Scientist: How does a small helical binder cover a broad stretch of oily and aromatic side chains while accommodating the charges among them? That is the problem posed by this site on GbsR, a MarR-family transcriptional regulator from an unclassified Beijerinckia.

The target is: MSNLEPDQRRFIDEIARLFVPWGVPQSAASLYGYLLLRPEAADLDEIVRDLEISKSSASVAGRLLEQYMLARRLRVRGSKRILYEVSENYEEMLSQQNRLLEALANQLLAGAEVSQSKKIQLRLKEMATFNLAARDAMKDLLRAMAAKRRG

The starting minibinder is: DKKFAERLERLLDKDFPEELRKTAKTFAMNVMMAAISDFVQDAKESGKPITSEKMREFFEWVEEIAEEVQKKLEEIAEKMQKRLKKAEKED

In silico complex, binder last:
Amino acid sequence: MSNLEPDQRRFIDEIARLFVPWGVPQSAASLYGYLLLRPEAADLDEIVRDLEISKSSASVAGRLLEQYMLARRLRVRGSKRILYEVSENYEEMLSQQNRLLEALANQLLAGAEVSQSKKIQLRLKEMATFNLAARDAMKDLLRAMAAKRRG
Amino acid sequence: DKKFAERLERLLDKDFPEELRKTAKTFAMNVMMAAISDFVQDAKESGKPITSEKMREFFEWVEEIAEEVQKKLEEIAEKMQKRLKKAEKED
């Protein structure tokens, strides 16, 4: 039986309502909202009980959140138990993502320099340009979010 | 790495607009998740309960900025795709 209070269930449902239309599986979106509310890491049994989903669904959801860097997977020393908790430093995580976009753009530009075809060279350069534009858009939004907190 | 560039080349030939849309969606989702995490963390640090009204207002705002992010990135991608097609015609 789920230990979630009505307000907690409503928050989790709002997370799912927000992300599912964007293509995030419902179990992953619900797990993210659940983990955000937890004061401590949760094991799969707690997740299964509280979200009322299968263990396989909970495991898949946890791995997806880990892949997105939104949750961390922890292992208890001397135990087979696996725990999940929300990542704590999202600004640093997003900054790291921006650095990866820049690094990818640089690799695409390097590939363009050794390309045998003008068609391929142009495509690689345009993809690099898109990555840098995305990095810049993300920086602008992070600044807008910070300004809203102050305002 | 040339292997990575060759993989992207194949995507650019066939699925370029869809891959750009997926990227824009991913960025919008990341912004939403960061904003939500920040909102929850602020509530935890303040010790103040999140009222239903504040929750609703926050989620509406997050949805609006996510749609704005997606739209902006899709417009950038469309402009780049037009430049690519124009350059191919001139060559």

Colleague: Every structure and outcome here comes from computation, with nothing measured.

Scientist: What comes of asparagine in place of the binder's Phe27 and methionine in place of its Leu84?

Colleague: Predicted affinity holds steady. Phe27 meets target Leu101, Ala134 and Met138, whereas asparagine only grazes Met138. Position 84 trades target Leu122 for Glu126. The contacts don't explain why losing the ring costs so little.

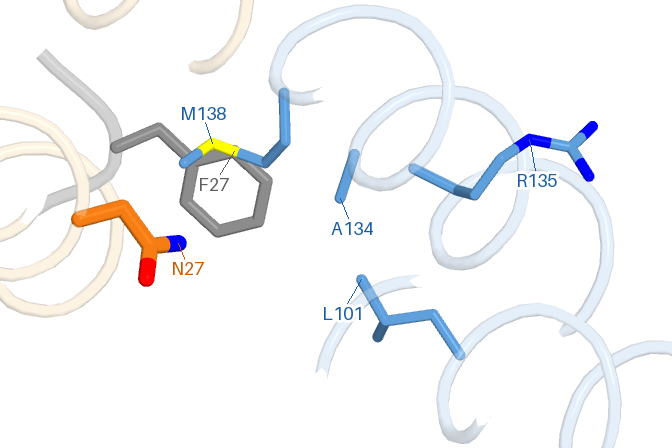
Asparagine in place of Phe27 near target Leu101, Ala134 and Met138, with the old side chain gray, the new orange and target residues blue. Only one of the repeated predictions is pictured each time, with dashes for its possible hydrogen bonds; the description keeps to bonds found in a majority of the models.

Scientist: And proline in place of Asp13, glutamate in place of Ala66 and leucine in place of Met80?

Colleague: They are predicted to be tolerated. The binder shifts, its proline has no lasting contact, position 66 leaves target Trp22, and position 80 moves from target Phe130 to Glu126. New contacts with target Met127 may compensate.

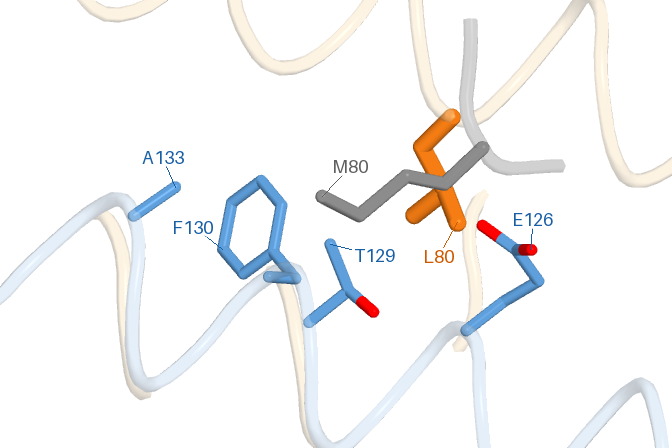
Leucine in place of Met80, near target Glu126 and Phe130.

Scientist: What about glutamate in place of Ala5, with serine in place of both Asn30 and Ala35?

Colleague: Predicted affinity is essentially unchanged, plausibly because all three positions have at most glancing contact, before and after.

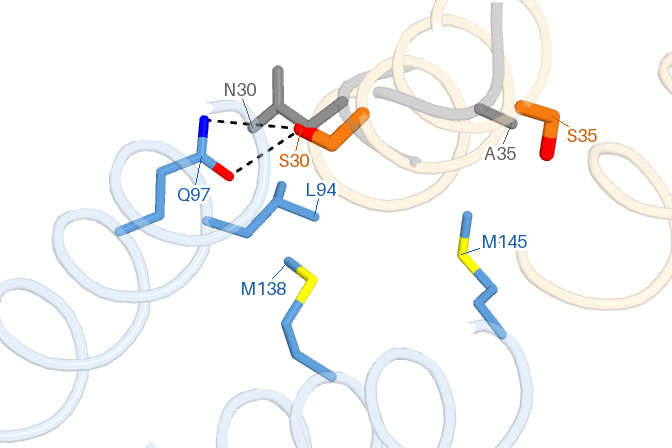
Serine in place of Asn30 and Ala35, near target Leu94, Gln97 and Met145.

Scientist: Proline in place of Ser52, threonine in place of Met80 and asparagine in place of Glu88?

Colleague: These too are predicted to be tolerated. Proline loses a hydrogen bond to target Arg10, and position 88 stays peripheral. Threonine loosens contact with target Phe130, but binder Ile76 reaches that ring, perhaps making up for it.

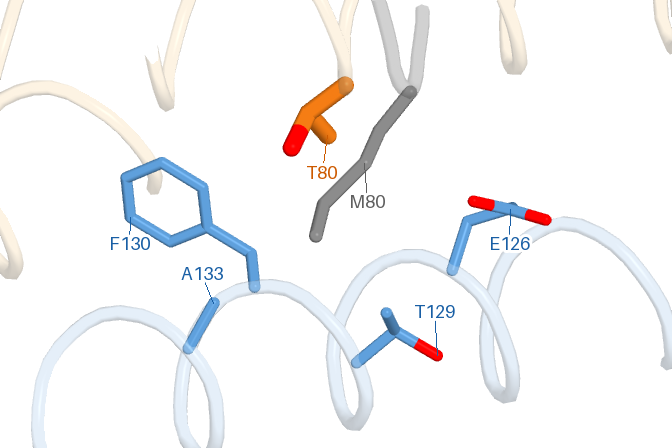
Threonine in place of Met80, near target Glu126 and Phe130.

Scientist: Histidine in place of Met32, arginine in place of Met33 and phenylalanine in place of Ala66?

Colleague: Predicted affinity stays level. Position 32 trades target Phe19 and Trp22 for Leu18, and binder Phe66 only brushes Trp22. Position 33 loses its backbone hydrogen bond to target Tyr32 but bonds to the backbone of target Tyr68 and Met69, possibly an even exchange.

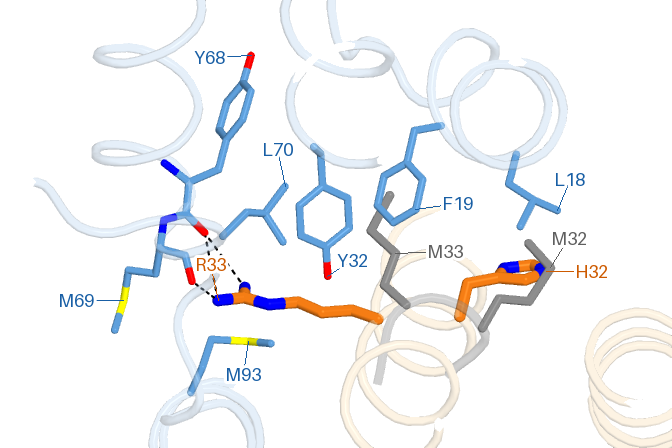
Histidine in place of Met32 and arginine in place of Met33, near target Leu18, Tyr68 and Met69.

Scientist: Phenylalanine in place of Leu12 and valine in place of Glu67?

Colleague: The pair is predicted to be neutral. Position 12 moves from target Arg123 to Met127, and valine finds no steady partner. With nothing carried forward, the starting design remains the incumbent, the best so far.

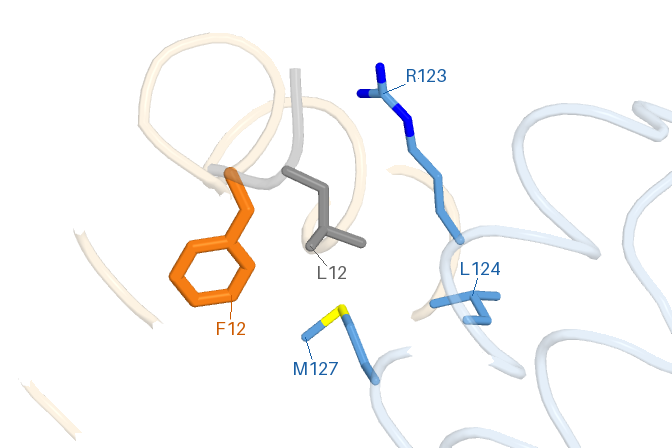
Phenylalanine in place of Leu12, near target Arg123 and Met127.

Scientist: What about isoleucine in place of Met29, methionine in place of Val62 and tyrosine in place of Gln70?

Colleague: Predicted affinity increases greatly, and this becomes the incumbent. Isoleucine keeps target Phe19 and Val24 and exchanges Trp22 for Tyr68 and Leu70. The longer methionine rests against target Leu18, which valine scarcely reaches. Position 70 leaves target Trp22, while binder Phe4 and Leu8 settle onto it in a shifted pose. Fuller nonpolar coverage probably helps, though no edit is isolated.

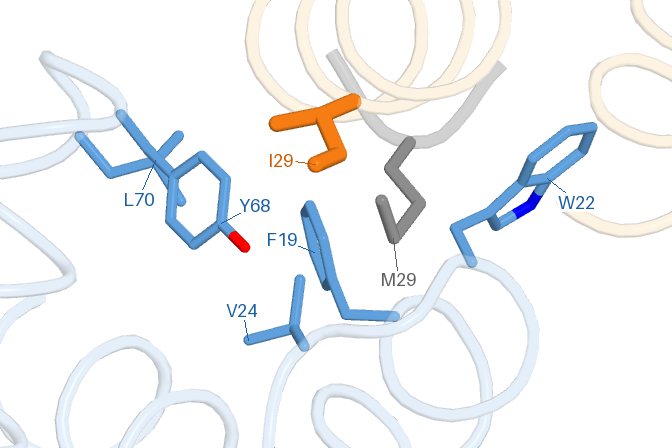
Isoleucine in place of Met29, near target Phe19, Val24, Tyr68 and Leu70.

Scientist: On that incumbent, phenylalanine in place of Leu73 and glutamate in place of Arg83?

Colleague: Predicted affinity decreases sharply. Position 73 leaves target Trp22 for Phe130 and Ala134. Glutamate removes the salt bridge to target Glu126 and puts like charges near each other. Either edit could be responsible.

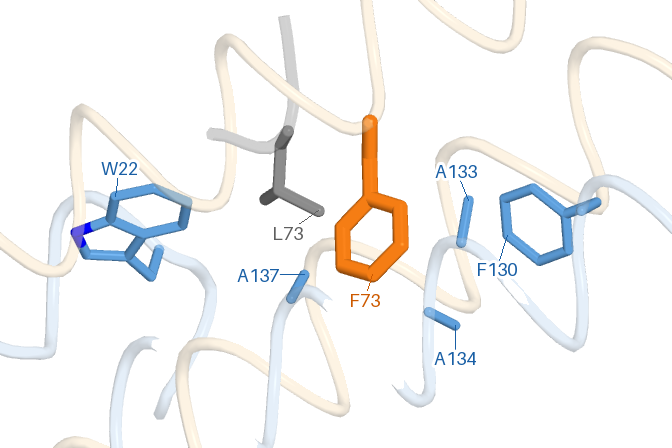
Phenylalanine in place of Leu73, near target Trp22, Phe130 and Ala134.

Scientist: Glutamate in place of Ile29 and valine in place of Phe59?

Colleague: That is predicted to be very damaging. Glutamate gives up isoleucine's hydrophobic cluster, where burying a charge would presumably be costly. Phe59 spans target Phe11, Glu14, Ile15 and Leu18, while the small valine merely skims Glu14.

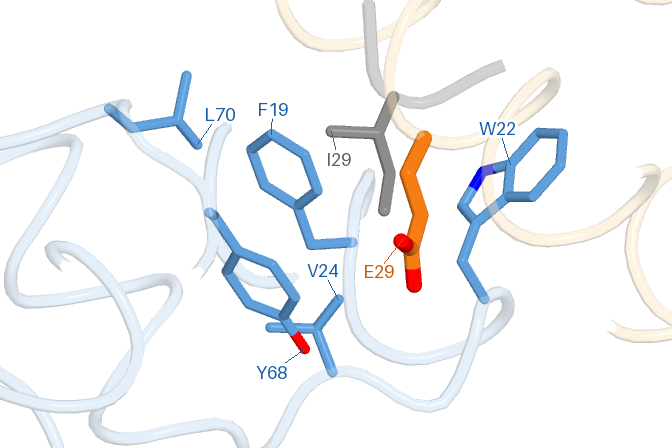
Glutamate in place of Ile29, near target Phe19, Trp22 and Leu70.

Scientist: Arginine in place of Met62 and isoleucine in place of Val69?

Colleague: There is a large decrease in predicted affinity. Arginine still meets target Leu18 but brings charge to an oily surface, and isoleucine loses valine's contact with target Trp22. Both may contribute.

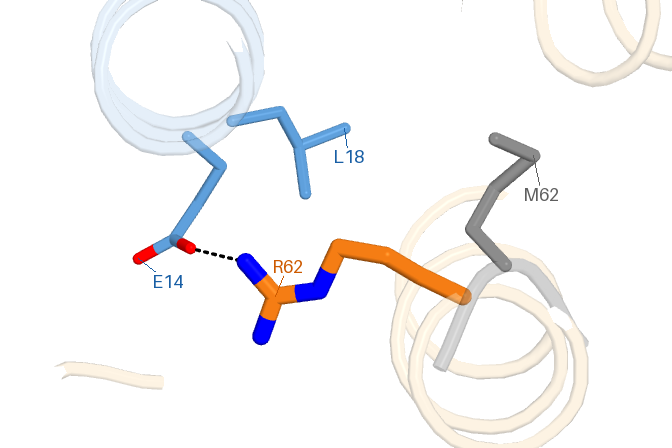
Arginine in place of Met62, near target Glu14 and Leu18.

Scientist: Leucine in place of Ile76 and isoleucine in place of Ala87?

Colleague: Predicted affinity increases, and both edits join the incumbent. Leucine keeps target Phe130 and Ala133, while isoleucine retains target Leu122 and adds Lys119. The larger side chain may bury more surface, but this trial cannot separate the edits.

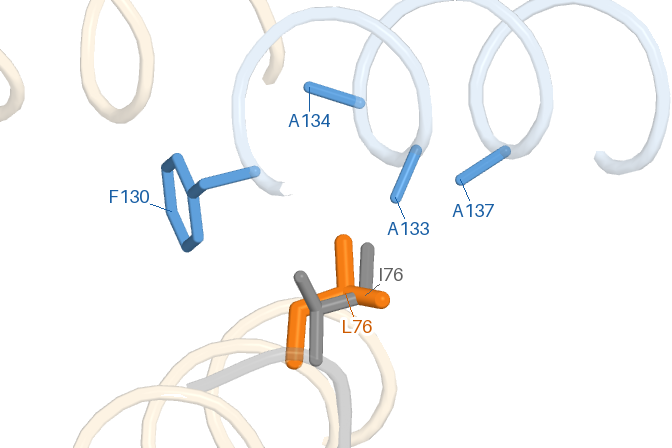
Leucine in place of Ile76, near target Phe130 and Ala133.

Scientist: How about leucine in place of Ala34, alanine in place of Ile36 and serine in place of Met80?

Colleague: Together they are predicted to be damaging. Leucine adds target Met93, Leu94 and Leu142, and serine hydrogen-bonds to target Glu126. But alanine keeps only target Tyr32, losing Ile15, Phe19 and Leu36, which may outweigh those gains.

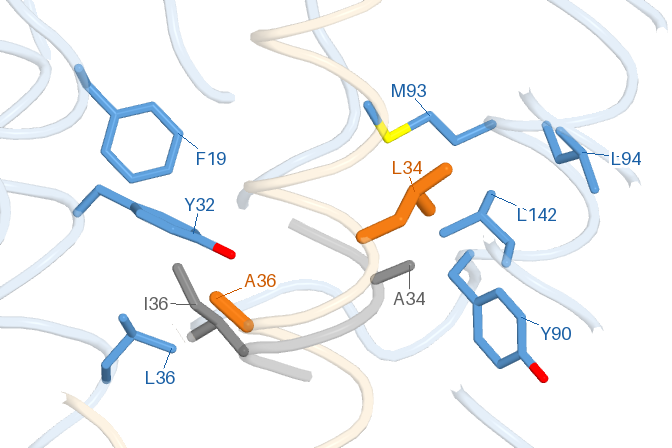
Leucine in place of Ala34 and alanine in place of Ile36, near target Phe19, Tyr32 and Tyr90.

Scientist: Methionine in place of Phe59 and leucine in place of Ala77?

Colleague: Predicted affinity decreases. Methionine holds target Glu14 and Leu18 but loses Phe11 and Ile15, suggesting that a broad ring fits better. Position 77 remains marginal, and binder Glu63 loses its salt bridge to target Arg17.

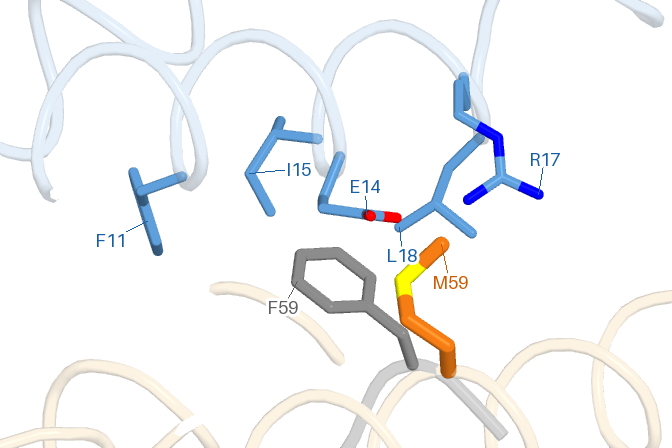
Methionine in place of Phe59, near target Phe11, Ile15 and Leu18.

Scientist: Alanine in place of Leu12, tyrosine in place of Ser37 and phenylalanine in place of Leu73?

Colleague: The combination is predicted to be severely damaging. Alanine gains a backbone hydrogen bond to target Arg123, and tyrosine reaches beyond target Tyr90 to Leu36, Val86 and Glu88. However, the pose changes, and binder positions 4 and 73 both leave target Trp22. The added bulk may displace a better arrangement.

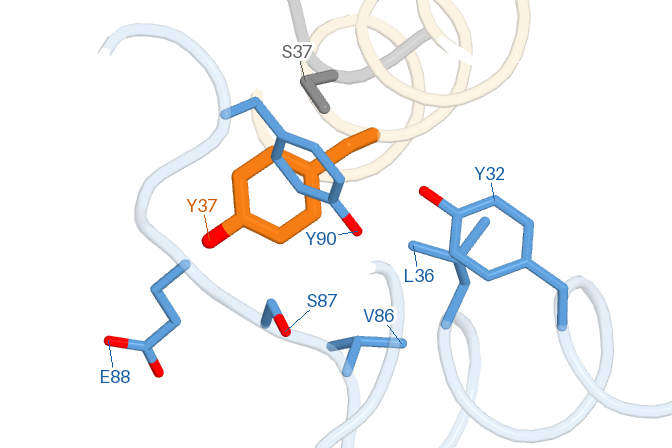
Tyrosine in place of Ser37, near target Leu36, Val86 and Tyr90.

Scientist: Serine in place of Asp1, methionine in place of Phe27 and phenylalanine in place of Leu76?

Colleague: Predicted affinity decreases steeply. Position 1 stays peripheral and position 76 keeps its partners, but methionine trades target Ala137 and Leu141 for Leu101 and Ala134. Binder Thr23 loses target Leu101 and its hydrogen bond to Asn131, so local rearrangement may be the cost.

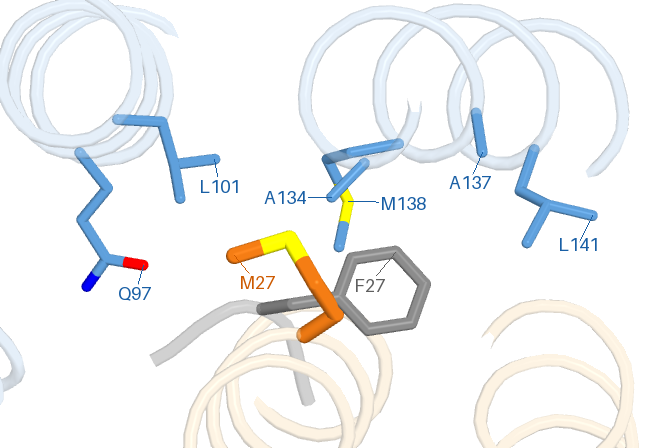
Methionine in place of Phe27, near target Leu101, Met138 and Leu141.

Scientist: Asparagine in place of Phe27 with tyrosine in place of Ser37?

Colleague: This is predicted to be highly damaging. Asparagine gains target Gln97 but loses Ala137 and Leu141, while tyrosine again reaches target Leu36 and Val86. The binder shifts, pulling its Phe4 off target Pro21 and Trp22. Since asparagine is tolerated in the first trial, the tyrosine or the incumbent's different pose may explain the contrast.

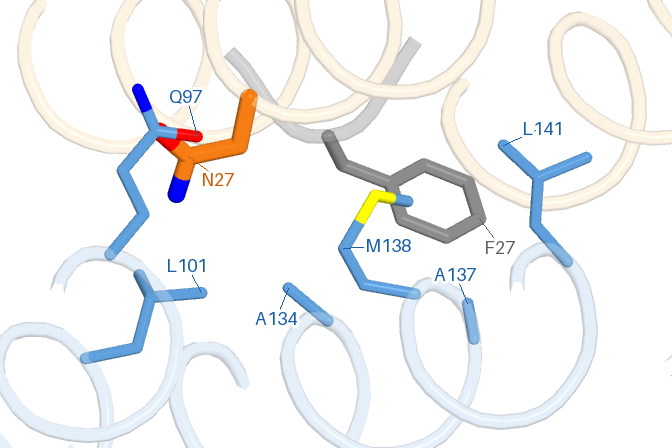
Asparagine in place of Phe27, near target Gln97, Met138 and Leu141.

Scientist: Glycine in place of Met32 and asparagine in place of Glu88?

Colleague: Predicted affinity decreases greatly. Met32 lies against target Leu18, Phe19 and Trp22, whereas glycine hardly reaches the rings and tends to destabilize helices. Position 88 only grazes target Lys119 either way, so glycine is the likelier cause, though it isn't isolated.

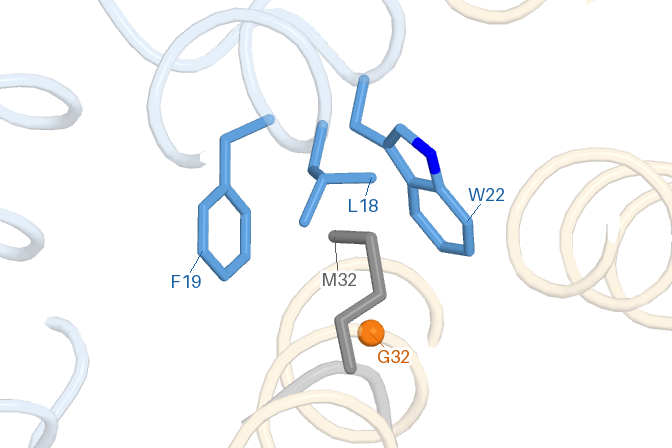
Glycine in place of Met32, near target Leu18, Phe19 and Trp22.

Scientist: Which design is best overall?

Colleague: The incumbent carrying Ile29, Met62, Tyr70, Leu76 and Ile87. Together these edits are predicted to be strongly advantageous over the start, with a confidently modelled interface.

Its sequence is: DKKFAERLERLLDKDFPEELRKTAKTFAINVMMAAISDFVQDAKESGKPITSEKMREFFEWMEEIAEEVYKKLEELAEKMQKRLKKIEKED

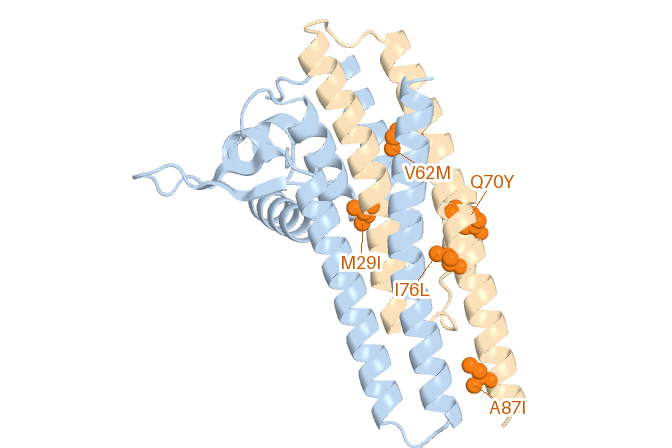
The final complex, with the target pale blue, the binder pale orange and side chains that differ from the start as orange spheres.

Scientist: So what does this target want from a binder?

Colleague: The predictions favor nonpolar coverage from target Phe11 through Trp22. The binder's second helix supplies aliphatic Ile29 and Ile36, plus a substantial side chain at 32, where histidine is tolerated in the starting background. Its third helix adds aromatic Phe59 and uncharged Met62, while its Phe4, Leu8, Val69 and Leu73 surround target Trp22.

Across the site, the favored binder sets Phe27 against target Met138 and Leu141, Leu76 against target Phe130, and Ile87 against target Leu122. Binder Glu63 and Arg83 pair with target Arg17 and Glu126.

The predictions disfavor charge at binder positions 29 and 62, charge reversal at 83, much smaller residues at 32, 36 and 59, aromatic bulk at 37 and 73, and replacing Phe27 in the final pose. Each preference is an inference, since every trial combines edits.